Side-chain edits to a minibinder against a Clostridium PTS fructose subfamily IIA component

The site on this target, a PTS system fructose subfamily IIA component from Clostridium, posed a mixed chemical problem: aliphatic side chains lay alongside glutamates and polar loop residues. A binder had to cover nonpolar surface without stranding groups that would otherwise interact with water.

Target sequence: MRKILVATHGYYANGIKSSLEILTGIHDNITTINAYVSDDNVDEKLKEFFETISIEDEVVIFTDLYGGSVNQKVTGFSKDKNVFIVAGFNLSMVIETFLYTGNLTKDKINELIAANRNEMKLVEIKANDEDEKNDFFC

Starting binder, a helical 73-residue miniprotein: MTNEELEAEIAEGHADRNLSDRTLRDALHVLMRALGRLQGISEREVGEALIDAAESLGYERLARVWREALEAS

All structures and outcomes were computed, not measured. Each candidate was made from the working design, the best up to that point, and compared with it. Residues belong to the binder unless assigned to the target.

1. G13→A + R17→L + L35→Y changed a helix 1 glycine grazing target G25, a loop arginine against target H27 and a helix 2 leucine against target L99. The combination greatly hurt predicted binding. No reliable complex emerged, leaving the cause unresolved.

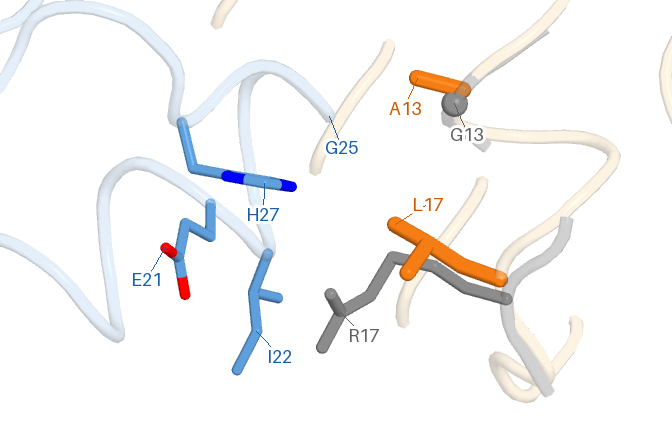
R17→L and G13→A near target E21, I22, G25 and H27, with old side chains gray, new ones orange and target residues blue. These views use one predicted model apiece and draw its polar contacts as dashes; some don't hold up in repeat predictions, and the text doesn't count them.

2. I10→H + A34→M replaced residues that lightly touched target T24, I26 and L99, and target I95, E96 and L99, respectively. The candidate was expected to bind far less tightly. Its placement was uncertain; polar histidine may have suited those largely nonpolar surroundings poorly, but neither edit was isolated.

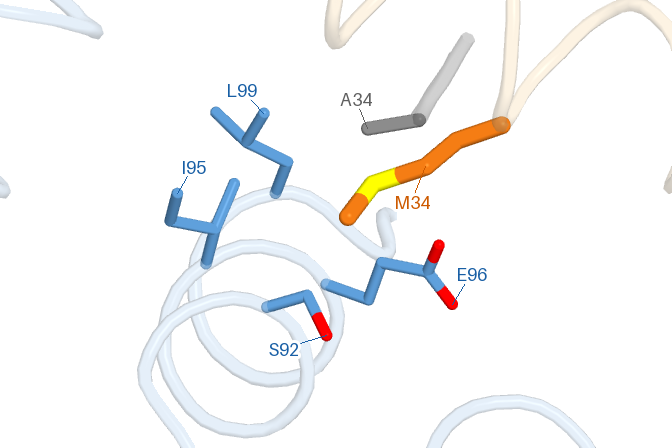
A34→M, overlaid on the earlier pose, with target S92, I95, E96 and L99.

3. R17→L + L38→F altered the contact with target H27 and a helix 2 leucine nestled against target E96, L99 and Y100. The model suggested much lower affinity. It gave no dependable pose, so a lost arginine contact and crowding by the ring both remained possible.

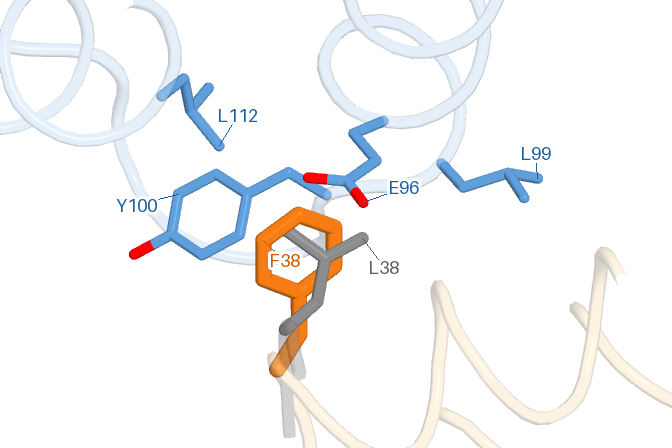
L38→F beside target E96, L99, Y100 and L112.

4. R33→F replaced a helix 2 arginine that formed a salt bridge with target E119 while lying near the like charge of target K121. Predicted binding worsened. Phenylalanine still touched target E119, but packing apparently could not replace the charge pair.

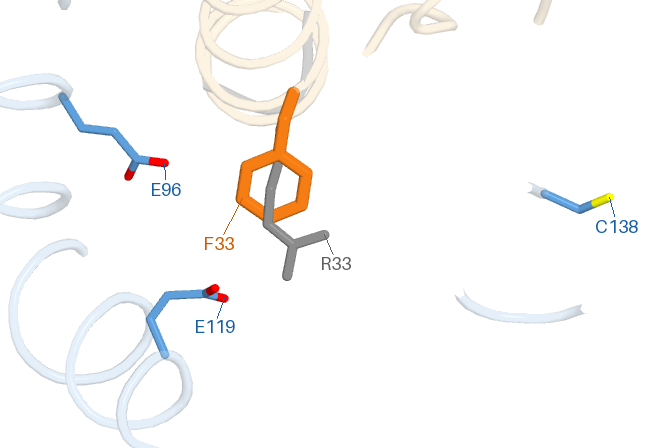
R33→F with target E96, E119 and C138.

5. A34→F enlarged the helix 2 alanine that skimmed target I95, E96 and L99. In the model, the candidate performed like the working design and was not retained. The ring lay against target S92, I95 and E96, suggesting room for bulk but little reward for it.

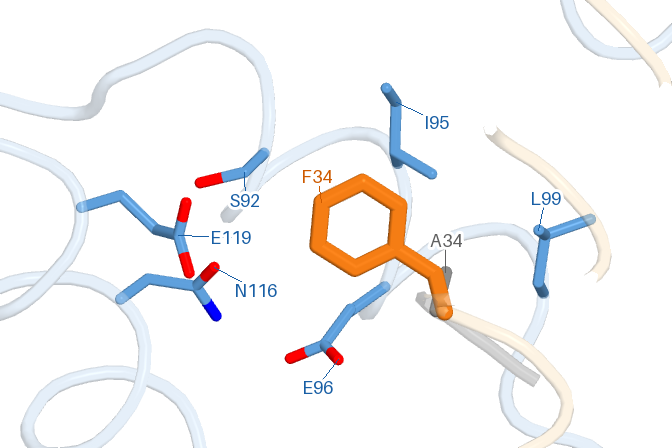
A34→F near target S92, I95, E96 and L99.

6. L6→I + H29→Y changed a helix 1 contact with target L99 and a helix 2 contact with target F137. The pair hurt computed binding. I6 reached target L99 and T101, whereas Y29 had no stable partner. Losing the contact with target F137 may have mattered, although the edits were not separated.

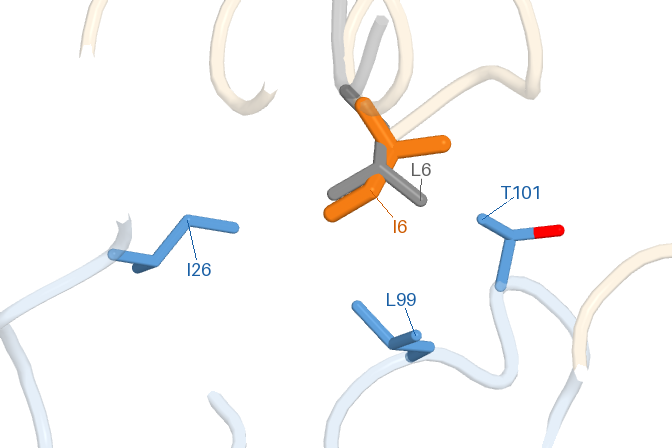
L6→I beside target I26, L99 and T101.

7. L38→W replaced the leucine resting on target E96, L99 and Y100. The binder was expected to bind far more weakly. It could not be placed reliably, plausibly because the indole was too large for the space that leucine filled.

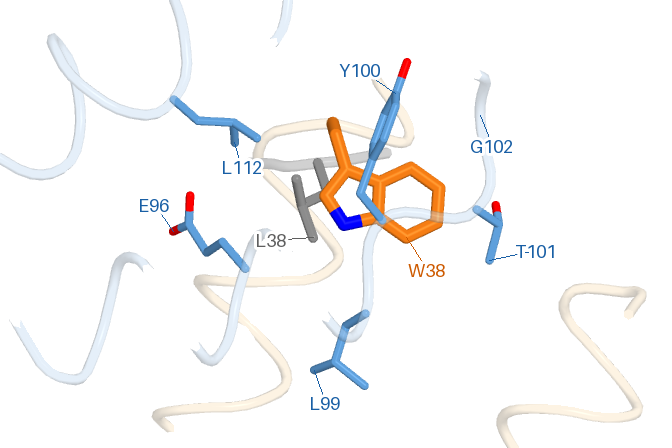
L38→W with target E96, L99, Y100 and L112.

8. H14→L removed a helix 1 histidine that hydrogen-bonded to the backbone of target I22 and L23 and lay against target T24 and G25. The model suggested higher affinity, and this became the working design. Leucine kept the packing without the hydrogen bonds, while L31 lost contact with target T24. Nonpolar coverage may have been worth more than bonds that required stripping water from histidine.

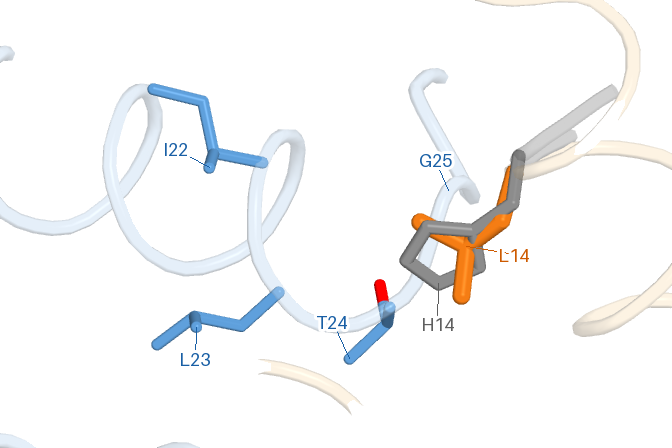
H14→L beside target I22, L23, T24 and G25.

9. L38→Y put a phenol in place of the leucine contacting target E96, L99 and Y100. Predicted binding worsened sharply. Tyrosine retained target E96 and Y100 and reached target K108 and L112, but left target L99; L6 also lost target T101. The new contacts seemingly could not compensate for leucine's close fit.

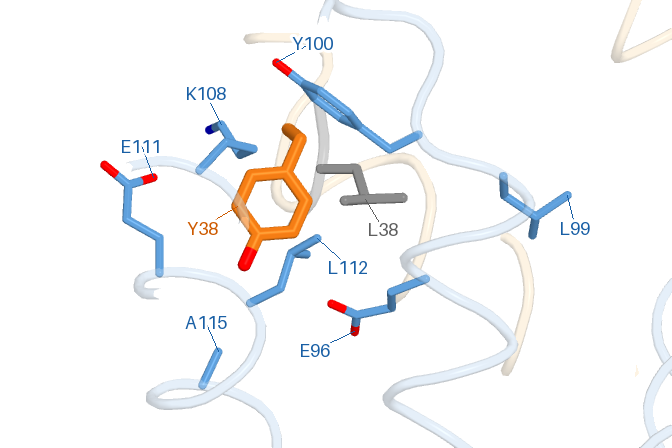
L38→Y among target E96, L99, Y100, K108 and L112.

10. E9→R + L14→M changed helix 1 residues lying against target I26 and target T24 and G25, respectively. The candidate roughly matched the working design in the prediction and was set aside. Both positions kept their packing, R9 formed a salt bridge with target D28, and L31 regained target T24. The contacts did not explain the lack of benefit.

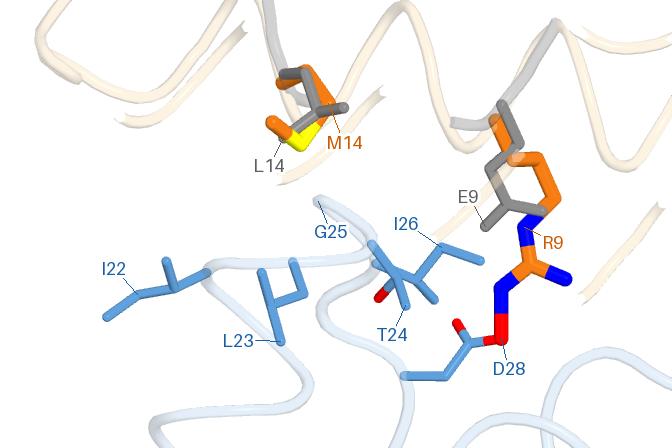
L14→M and E9→R near target T24, G25, I26 and D28.

11. L14→H + L19→Y + A49→R changed the leucine on target T24 and G25, a loop leucine grazing target I22 and a helix 3 alanine with no stable target contact. The edits helped predicted binding and were all carried forward. H14 recovered its backbone hydrogen bonds, Y19 only brushed target E21, I22 and H27, and R49 found no steady partner. Because histidine had earlier trailed leucine, the gain probably came from Y19, R49 or both, although their contacts offered little explanation.

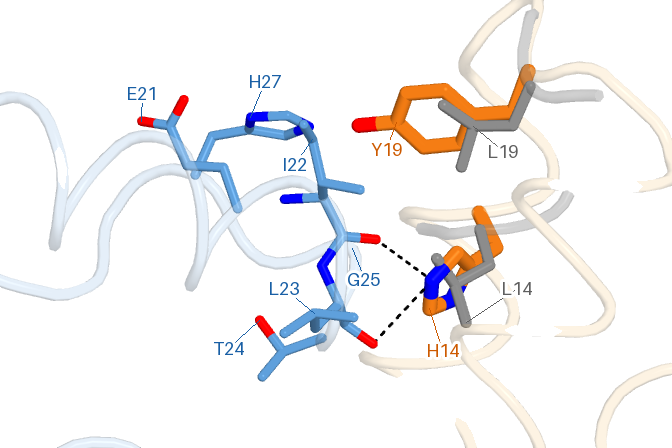
L14→H and L19→Y with target E21 through G25 and H27.

12. M1→P + N3→E + L35→F altered a glancing contact with target T101, a hydrogen bond to that threonine and packing against target L99, respectively. Much weaker binding was expected. No trustworthy pose resulted; a lost hydrogen bond or crowding at position 35 could have contributed.

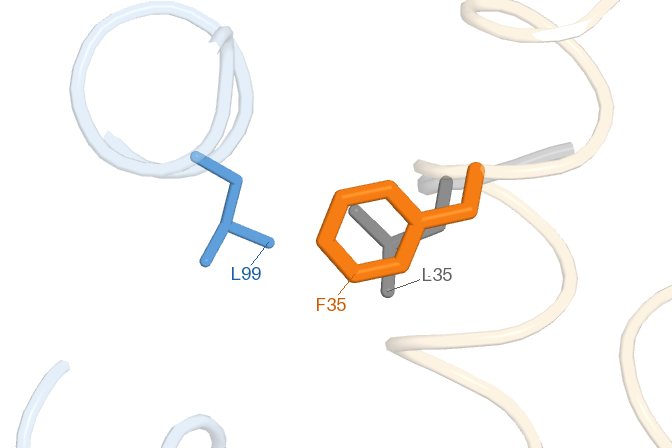
L35→F, overlaid on the earlier pose, beside target L99.

13. R17→Q + L31→Q + L38→F replaced the arginine hydrogen-bonded to target H27, the leucine on target T24 and the leucine on target E96, L99 and Y100. Modelled affinity fell steeply. Q17 kept only packing, Q31 hydrogen-bonded to the backbone of target L23, and R37 lost polar links to target N116 and E119. F38 exchanged target L99 for target L112, echoing tyrosine and suggesting a similar misfit, though its share was unknown.

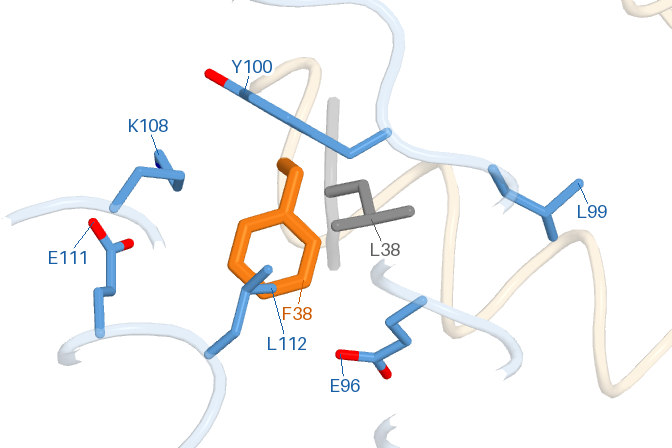
L38→F among target E96, L99, Y100 and L112.

14. H14→F + D16→Q changed the histidine bonded to the backbone of target I22 and L23 and a helix 1 aspartate without a stable target contact. Predicted binding improved, and both edits entered the working design. F14 spread across target I22, L23, T24 and G25, and Y19 gained a hydrogen bond to the backbone of target E21. Broader nonpolar coverage was a likely reason, though a contribution from Q16 could not be excluded.

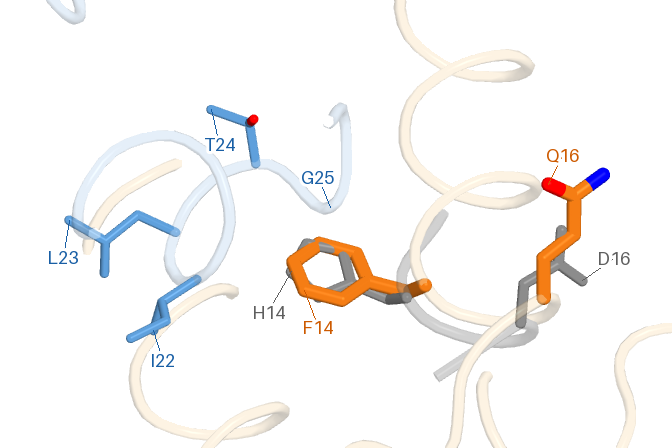
H14→F and D16→Q with target I22, L23, T24 and G25.

15. A34→K introduced charge where alanine lightly met target I95, E96 and L99. The candidate was computed to perform like the working design, which stayed in place. Lysine hydrogen-bonded to target S92 and formed a salt bridge with target E96. These gains may have been offset as Y19 lost its bond to target E21 and L31 left target T24.

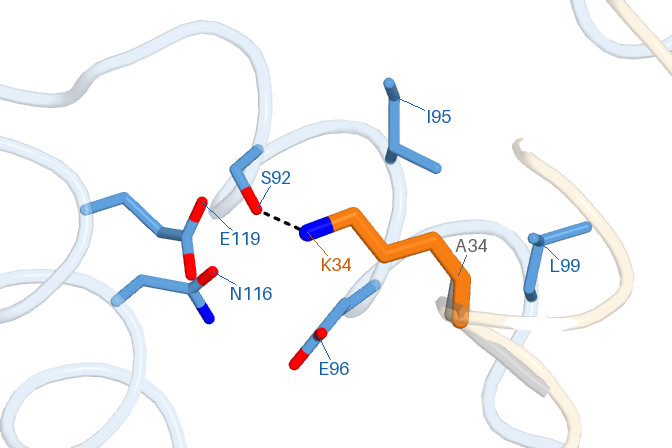
A34→K near target S92, I95, E96 and L99.

16. V30→G + R37→F removed a helix 2 valine against target L23 and an arginine paired with target E96. Together they hurt predicted binding. G30 made no lasting contact, F14 also lost target L23, and F37 lay against target E96, L112 and A115. Lost packing, the missing salt bridge or glycine's tendency to loosen helices could each have been responsible.

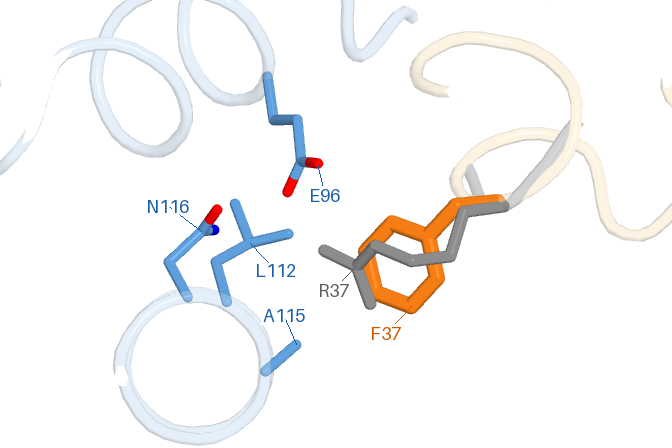
R37→F beside target E96, L112, A115 and N116.

17. I10→L + F14→S changed the isoleucine skimming target T24, I26 and L99 and the ring covering target I22 through G25. The model suggested far lower affinity. L10 engaged its neighbours more closely, but S14 scarcely reached target T24 and G25, and Y19 lost a hydrogen bond to target H27. Uncovering the patch beneath the ring seemed the likelier cause.

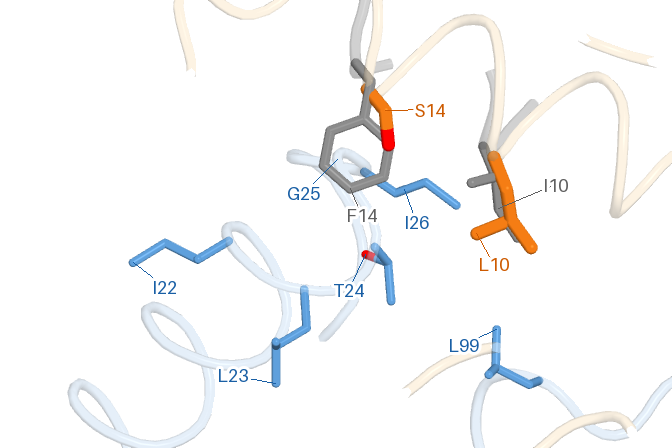
F14→S and I10→L with target I22 through I26 and L99.

18. F14→W enlarged the ring lying across target I22 through G25. Predicted binding worsened greatly. Tryptophan touched the same residues, but Y19 lost its hydrogen bonds to target E21 and H27, suggesting that the extra bulk disturbed the neighbouring binder loop.

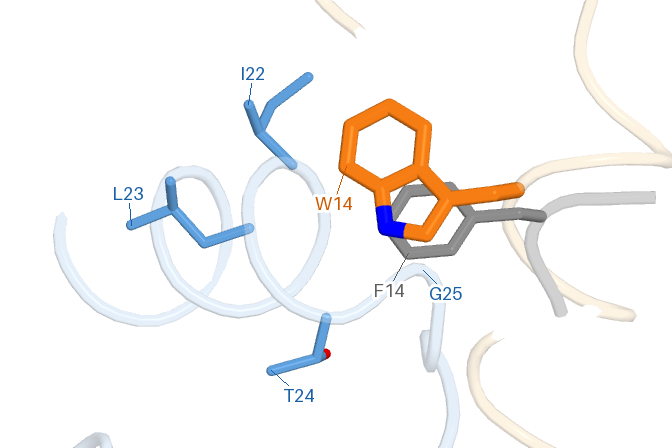
F14→W beside target I22, L23, T24 and G25.

The best design overall was candidate 14, which carried H14→F + D16→Q + L19→Y + A49→R relative to the start. Its predicted binding was far better than that of the starting design, and its interface was modelled with confidence.

Final sequence: MTNEELEAEIAEGFAQRNYSDRTLRDALHVLMRALGRLQGISEREVGERLIDAAESLGYERLARVWREALEAS

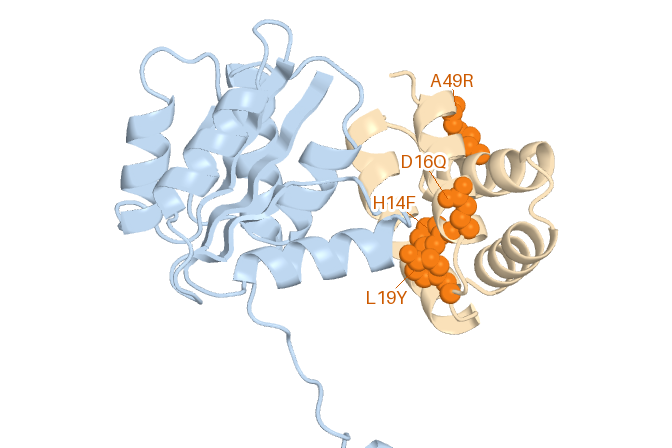
The whole final complex, with the target pale blue, the binder pale orange and side chains that differ from the start as orange spheres.

The predictions favored a nonpolar side chain of moderate size at position 14, over target I22 through G25. Phenylalanine served in the best design and leucine outperformed histidine, whereas tryptophan, and serine in a paired edit, fared badly. Nearby, the best design had Y19 hydrogen-bonded to target H27 and the backbone of target E21, R17 against target H27, and aliphatic V30 and L31 on target L23 and T24.

Around target L99, the predictions favored keeping leucines at positions 6, 35 and 38, with the clearest evidence at 38, and the best design retained the hydrogen bond from N3 to target T101. They also favored arginines at 33 and, less certainly, 37, opposite target E119 and E96. Position 34 accepted phenylalanine or lysine without benefit. The main changes to avoid were aromatic rings at 38, extremes of size at 14 and trading the helix 2 salt bridges for nonpolar packing.